# Fitting a nanobody to the helices of TnpV

A helical protein surface poses a mixed chemical problem: greasy side chains lie among hydroxyls, amides and charges, and a binder must cover the former without stranding the latter. Here that surface belongs to the transposon-encoded protein TnpV from Tumebacillus, and the binder is a nanobody. Every structure and effect on binding comes from computational prediction, with nothing measured.

Target sequence: MNEFNQSPFTEAFAYDTRLGIYVLRPDLHWGQFSEADQKRIGSKWVLICSALTDRVADLEVQMMDALERMYSAKDEEEMHQLNNEMMEYASIACDLNILARKVYDDLAKAHF

Starting nanobody: QVQLVETGGGSVQAGDSLTLSCAASERTSTIMMVGWYRQVPGKEREPVAALKVEDGKTNYADSVEGRFTISRDNAKNTMYLRMSSLKPEDTAVYYCAAWIRTASDYLLFYWGQGTQVTVSS

Modelled complex:
């Protein structure tokens, strides 16, 4: 058994399949962790924040691709499907931005 | 797409000073919080210093407090890490990271590409 088998990272974060990133479990509060665990989780959380930004950038590319394909859509069914894809991507990006704001606020409170 | 650009890395001797710079590529974006992180190969990135732009509050890792200073240039959209009394233990790749309000009013977290700092005995 290696020394990090009980990592607080894996207990503090859960993968959100819709958002496509790890997020802090909703029942946890930053202040409940020890100082050492806050440092360990904080460094990993910052990397997850970078993944959040990358996810938003990917969704923006996907939305632009769907828009481009709509210009060459051959029937109304294809147009409708592409519009639904674009709307879902935009919805996920919006939710990611809301999450990012909450993470920012929590980190600012924790460290300043 | 916003990009952070670090400059100022290099090789120096123990006891020397070095100043790192970080600038955002997009002029219409607003830096809300900036941090410096460092990474030694095989280890996780660790926080070094952070600055909350709104009120100027700072935070430093214990290992660098008193030796490093994070600041910003109000006339330019540039953030700095002044490193003095450098030790071989400070050898690492240094990354600027920032929370930025983009022109589209998204609040997102960005990393720079990193700059090497090497401190010889």
């Amino acid at each position: 058994m290696n020394e990090f088998n009980q990592s607080p990272f894996t207990e503090a974060f859960a993968y959100d399949t819709r958002l496509g990133i790890y997020v802090l479990r909703p029942d946890l509060h930053w202040g409940q962790f020890s100082e050492a665990d806050q440092k360990r989780i904080g460094s990993k959380w910052v990397l997850i924040c970078s993944a959040l930004t990358d996810r938003v950038a990917d969704l923006e590319v996907q939305m632009m691709d769907a828009l481009e394909r709509m210009y060459s859509a051959k029937d109304e069914e294809e147009m409708h499907q592409l519009n639904n894809e674009m709307m879902e991507y935009a919805s996920i990006a919006c939710d990611l931005n809301i999450l990012a704001r909450k993470v920012y606020d929590d980190l600012a409170k924790a460290h300043f | 797409q916003v990009q952070l650009v670090e400059t100022g890395g290099g090789s120096v001797q123990a006891g020397d000073s070095l100043t790192l710079s970080c600038a955002a590529s997009e002029r219409t974006s607003t830096i809300m919080m900036v941090g410096w992180y460092r990474q030694v190969p095989g280890k996780e990135r660790e926080p070094v210093a952070a600055l909350k732009v709104e009120d100027g509050k700072t935070n430093y890792a214990d290992s660098v407090e008193g030796r490093f200073t994070i600041s910003r240039d109000n006339a330019k959209n540039t953030m700095y890490l002044r490193m003095s009394s450098l030790k071989p233990e400070d050898t690492a790749v240094y990354y600027c990271a920032a929370w930025i309000r983009t022109a589209s009013d998204y609040l997102l977290f960005y990393w720079g590409q990193g700059t090497q700092v090497t401190v010889s005995s």

Numbering runs sequentially along each chain and follows no antibody scheme. Target residues are always marked as such; all others are the binder's. The nanobody meets TnpV with its three binding loops, CDR1 to CDR3, and part of its framework. Each candidate is built from and compared with the baseline, the best design so far.

## CDR2 and CDR3 across the site

Problem: Candidate 1 changes K to I at position 57, T to L at position 58 and F to Y at position 109. In CDR2, K57 rests on target F112, which T58 only grazes. In CDR3, F109 touches target C49 and makes a backbone hydrogen bond to target T53. Would it be predicted to bind less well?

Solution: Yes, far less well, so the starting design remains the baseline. No reliable bound arrangement emerges, and the blame cannot be divided among the changes.

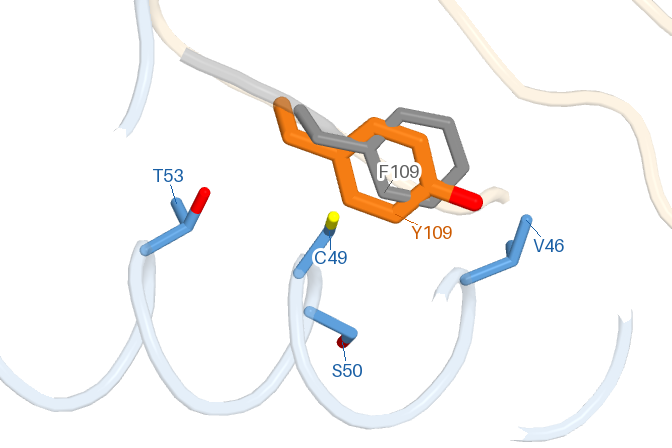
F to Y at position 109, laid onto the earlier pose, with the old side chain gray, the new one orange and target V46, C49, S50 and T53 blue. The close-ups each come from a single predicted structure, whose polar contacts are dashed; the text follows the consensus of the predictions, so the two can differ.

Problem: W99 in CDR3 nestles among target C49, A100, V103, Y104 and L107. Does predicted binding rise after changing W to Y at position 99?

Solution: No, it falls sharply, and W99 stays. The complex becomes uncertain, perhaps because tyrosine's smaller ring cannot cover this largely nonpolar patch.

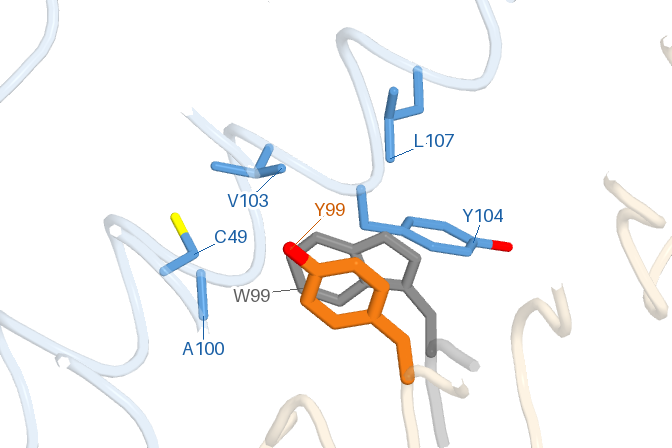
W to Y at position 99, among target C49, A100, V103, Y104 and L107.

Problem: A50 in CDR2 touches target F112. What happens to binding with A to W at position 50?

Solution: It is predicted to stay about level, and the baseline keeps alanine. W50 and N59 both now lie against target H111 and F112. There seems to be room for a large ring, but the extra contact brings no evident benefit.

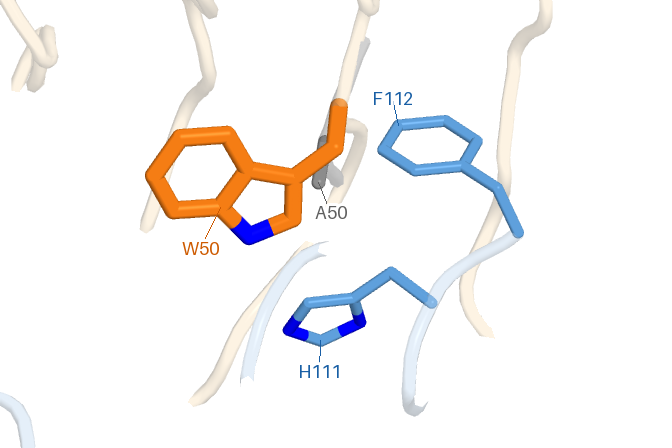
A to W at position 50, beside target H111 and F112.

## CDR3 around target T53

Problem: Candidate 4 changes N to D at position 59, L to S at position 108 and F to L at position 109. N59 in CDR2 hydrogen-bonds to the backbone of target H111, L108 covers target T53 and V56, and F109 meets target C49 and T53. Does this compromise binding?

Solution: Yes, predicted binding is badly compromised, and the candidate is dropped. It has no dependable placement. Shrinking neighbouring hydrophobic side chains is a plausible cause, though no change is isolated here.

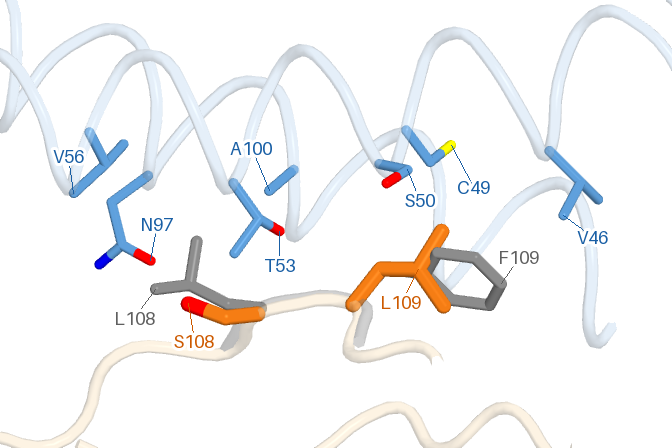
F to L at position 109 and L to S at position 108, laid onto the earlier pose near target C49, T53 and V56.

Problem: Y110 in CDR3 leans on target T53. Hypothetically, would Y to M at position 110 make binding worse or better?

Solution: Much worse in the prediction, so Y110 stays. The docking is unresolved; a flexible methionine may lack the flat support a ring provides.

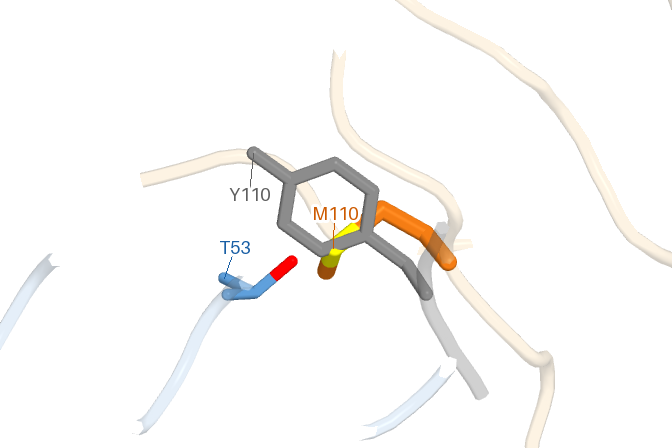
Y to M at position 110, next to target T53.

Problem: L108 lies against target T53 and V56. Would a candidate with L to I at position 108 bind less well than the baseline?

Solution: Yes, it is expected to bind far less well and is discarded. No trustworthy complex appears. Isoleucine matches leucine in size and greasiness but branches nearer the backbone, which suggests that shape matters here.

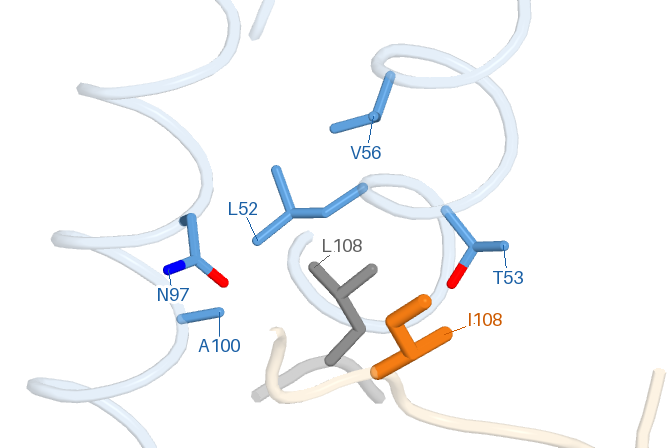
L to I at position 108, near target L52, T53, V56 and N97.

Problem: F109 contacts target C49 while its backbone bonds to target T53. Can you determine whether binding rises after F to T at position 109?

Solution: Computed binding falls steeply, and F109 is retained. The binder's placement is unclear. Threonine offers the same backbone groups, so the missing ring or an altered loop shape is the likelier cause.

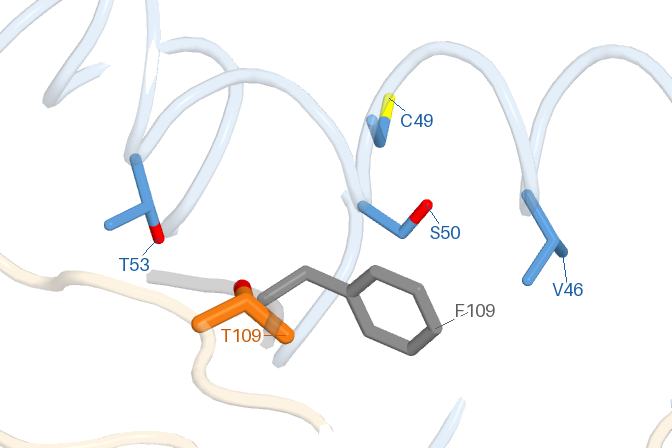
F to T at position 109, facing target V46, C49, S50 and T53.

Problem: What happens to binding when L to T at position 108 replaces the leucine covering target T53 and V56?

Solution: It is predicted to drop a long way, leaving the baseline unchanged. No convincing fit is found. Threonine branches early, as isoleucine does, and is also shorter and more polar, so it probably covers this spot poorly.

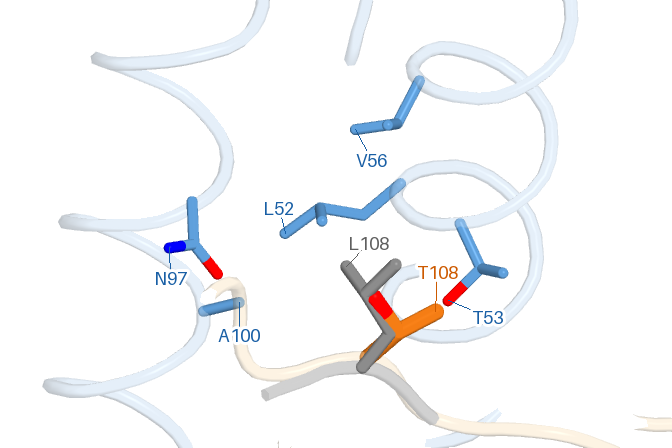
L to T at position 108, laid onto the earlier pose near target L52, T53 and V56.

## CDR3 near target N97 and its neighbours

Problem: Y106 in CDR3 rests against target V56 and N97. Can you tell if Y to Q at position 106 compromises binding?

Solution: It doesn't; it strengthens predicted binding, and this becomes the baseline. Q106 hydrogen-bonds to target E60, while binder L107 loses its backbone bond to target N97. Pairing an amide with a carboxylate may outweigh what is given up.

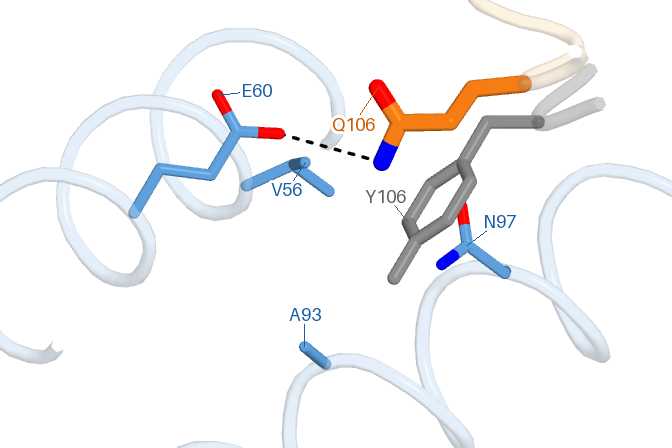
Y to Q at position 106, with target V56, E60, A93 and N97.

Problem: Candidate 10 changes E to D at position 54, Q to W at position 106 and L to Y at position 107. E54 in CDR2 has no lasting target contact, Q106 bonds to target E60, and binder L107 touches target R101 and Y104. Would binding be worse or better?

Solution: Better, as modelled, and all three changes enter the baseline. D54 still has no steady partner. W106 lies on target A93 and N97, and Y107 covers target A100, R101 and Y104. The backbones of Y107 and D105 both bond to target N97, although A50, K52 and W99 lose some packing. The broad rings may seat the loop against the helix, but the credit belongs to the set.

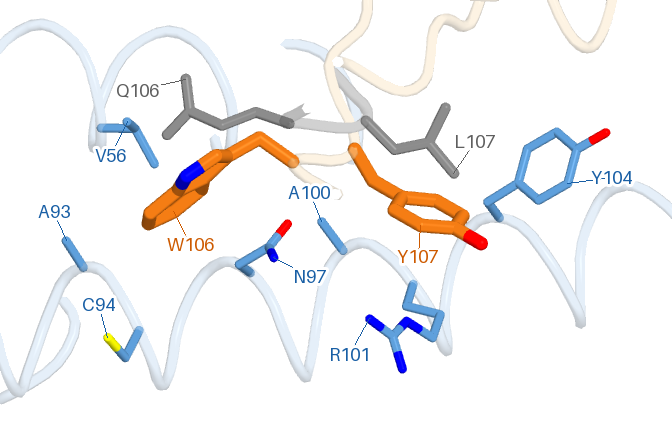
L to Y at position 107 and Q to W at position 106, along target A93, N97, A100, R101 and Y104.

Problem: In this baseline, L108 touches target T53. Would L to V at position 108 leave the nanobody binding less well?

Solution: Yes, far less well by prediction, so leucine stays. The bound geometry is uncertain. Valine, isoleucine and threonine all branch at the first side-chain carbon, which may suit neither the loop nor the surface.

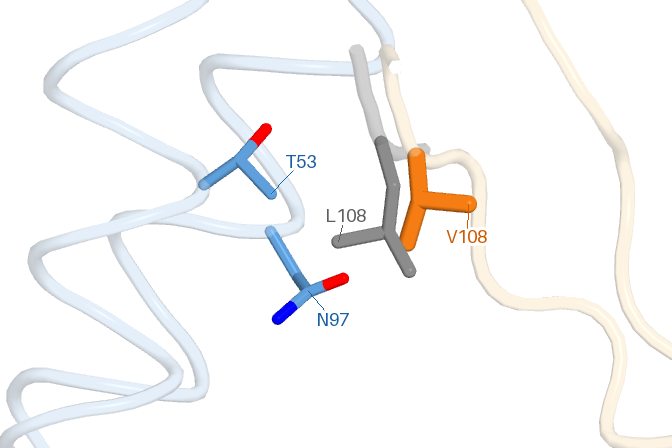
L to V at position 108, beside target T53 and N97.

Problem: Candidate 12 changes W to M at position 99, W to F at position 106 and Y to I at position 107. W99 meets target Y104 and L107, W106 meets target A93 and N97, and Y107 meets target N97, A100, R101 and Y104. Does binding rise?

Solution: No, modelled binding falls heavily, and nothing is kept. No credible complex results. Each change removes aromatic surface, a possible cause, but their separate effects are unknown.

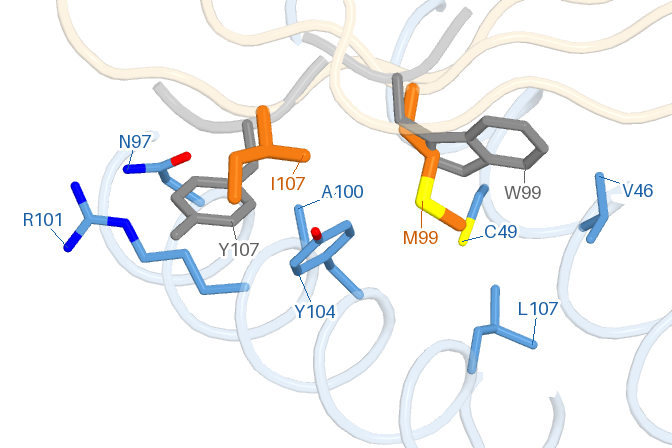
Y to I at position 107 and W to M at position 99, near target C49, N97, Y104 and L107.

## CDR2 and the target's C terminus

Problem: K57 lies against target F112. What happens to binding with K to L at position 57?

Solution: It is expected to go far down, and lysine stays. L57 still touches target F112, so the contacts do not explain the loss.

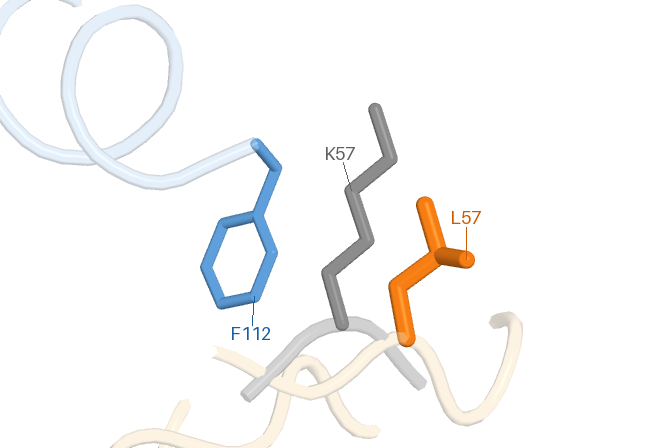
K to L at position 57, beside target F112.

Problem: Candidate 14 changes K to Y at position 57, D to E at position 105 and Y to L at position 107. K57 touches target F112, D105 forms a salt bridge with target R101, and Y107 covers target A100, R101 and Y104. Both CDR3 residues also bond through their backbones to target N97. Is binding compromised?

Solution: Yes, severely in the prediction, and the baseline holds. Y57 meets target H111 instead, E105 makes a backbone bond to target R101, and binder L107 keeps only target R101 and Y104. M33 in CDR1 also leaves target F112. New packing on target V56 and V103 apparently cannot compensate, though no single change can be blamed.

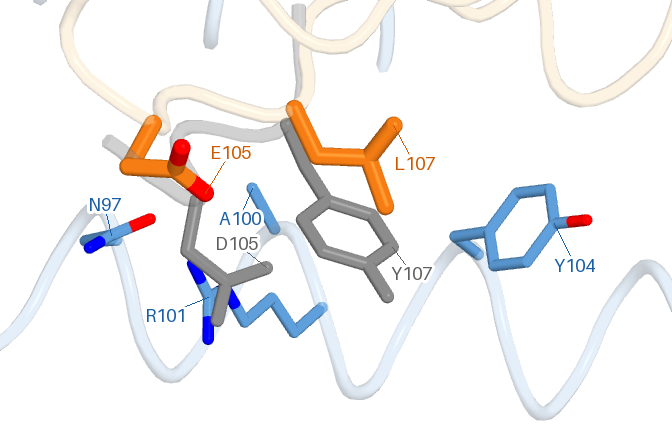
Y to L at position 107 and D to E at position 105, with target N97, A100, R101 and Y104.

Problem: N59 bonds to the backbone of target H111 and touches target F112. Hypothetically, would N to D at position 59 alone make binding worse or better?

Solution: Better, by prediction, and D59 joins the baseline. It both hydrogen-bonds to and rests against target H111. A50 gains contact with that histidine and framework W111 with target L47, while M33 leaves target A108 and D105 loses its salt bridge. A carboxylate plausibly suits histidine better than an amide does. Candidate 4 also carries D59, so its loss probably stems from its CDR3 changes, although its baseline differs.

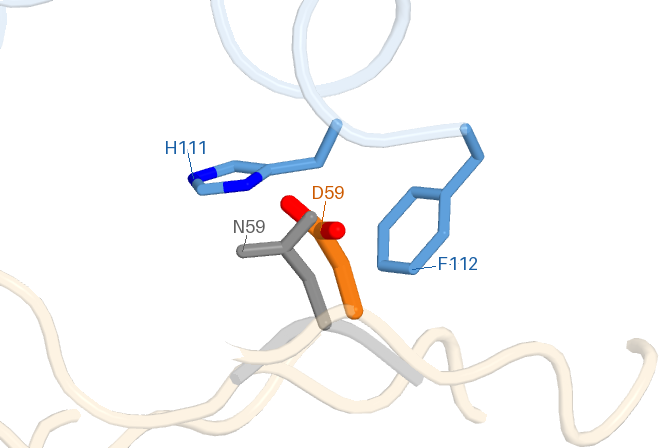
N to D at position 59, next to target H111 and F112.

Problem: K57 still rests on target F112. Would a candidate with K to P at position 57 bind less well?

Solution: Yes, computed binding is much weaker, and the change is rejected. P57 has no steady target contact, M33 and K52 lose target F112, and A50 loses target H111, despite new contacts elsewhere for K52 and W99. Proline's rigid ring may reshape CDR2.

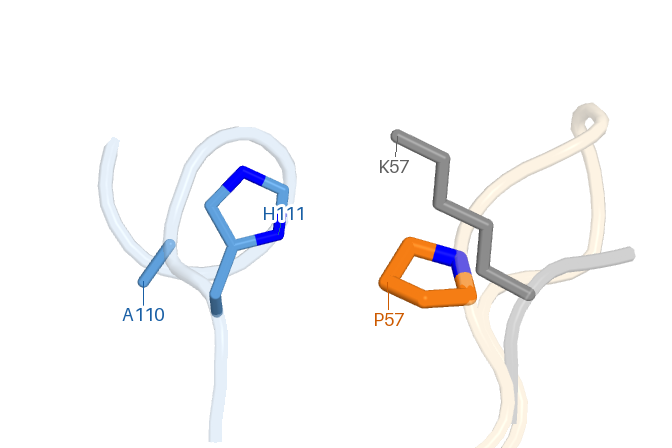
K to P at position 57, with the old binder laid onto the new pose near target A110 and H111.

## The patch around target Y104

Problem: Y107 covers target A100, R101 and Y104, and its backbone bonds to target N97. Does binding rise after Y to L at position 107 alone?

Solution: No, it is predicted to fall greatly, so tyrosine stays. The nanobody shifts, and its L107 retains only target R101 and Y104. Positions 105 and 107 both lose their bonds to target N97, F109 leaves target S50, and W111 leaves target L47. Leucine does make that backbone bond in the starting design, so the ring probably helps by positioning the present loop.

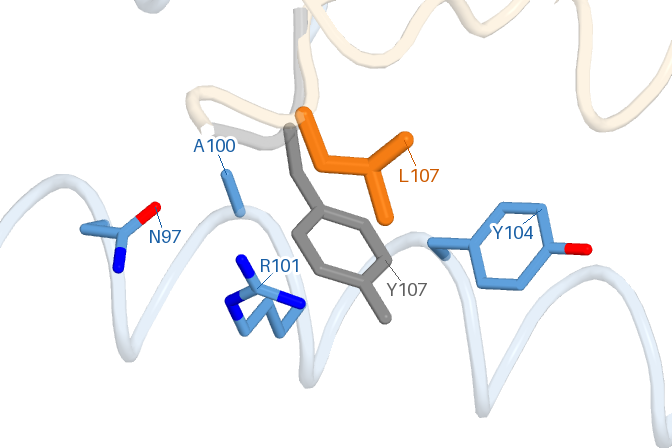
Y to L at position 107, facing target N97, A100, R101 and Y104.

Problem: W99 touches target C49, Y104 and L107. What happens to binding with W to L at position 99?

Solution: Predicted binding goes far down, and W99 remains. No reliable arrangement is found. Together with the tyrosine result, this suggests that the position needs tryptophan's breadth, beyond simply being greasy or aromatic.

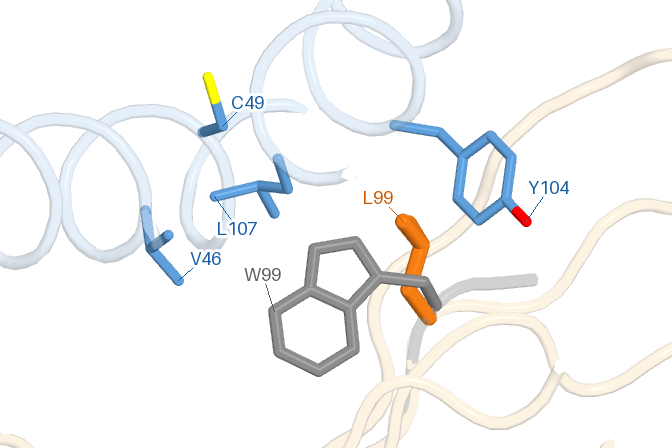
W to L at position 99, among target V46, C49, Y104 and L107.

## The whole interface

The best design is candidate 15, which has a confidently modelled interface and is predicted to bind far better than the start. It carries E to D at position 54, N to D at position 59, Y to W at position 106 and L to Y at position 107.

Final nanobody: QVQLVETGGGSVQAGDSLTLSCAASERTSTIMMVGWYRQVPGKEREPVAALKVDDGKTDYADSVEGRFTISRDNAKNTMYLRMSSLKPEDTAVYYCAAWIRTASDWYLFYWGQGTQVTVSS

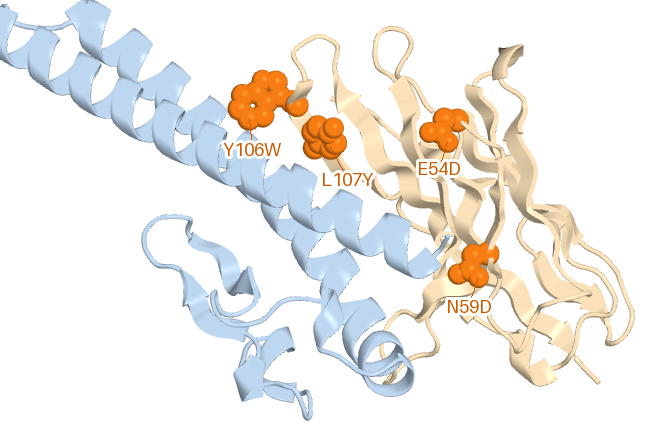
The final complex, with the target pale blue, the binder pale orange and the side chains that differ from the start as orange spheres.

The predictions favor a CDR3 that lays large, well-shaped side chains across the helices: tryptophan at 99 between target C49 and Y104, tyrosine at 107 beside target A100, leucine at 108 on target T53, and aromatic rings at 109 and 110. Backbone hydrogen bonds to target T53 and N97 accompany this packing. Position 106 is more permissive, with glutamine helping alone and tryptophan appearing in a favorable combination.

At the target's C terminus, they favor aspartate at 59 for target H111 and lysine at 57 beside target F112. Extra bulk at 50 brings no clear gain, and D54 has no demonstrated role of its own.

They disfavor smaller side chains at 99, 107, 109 and 110, branching next to the backbone at 108, and leucine or proline at 57. On this surface, even a swap as mild as leucine to isoleucine can carry a large predicted cost.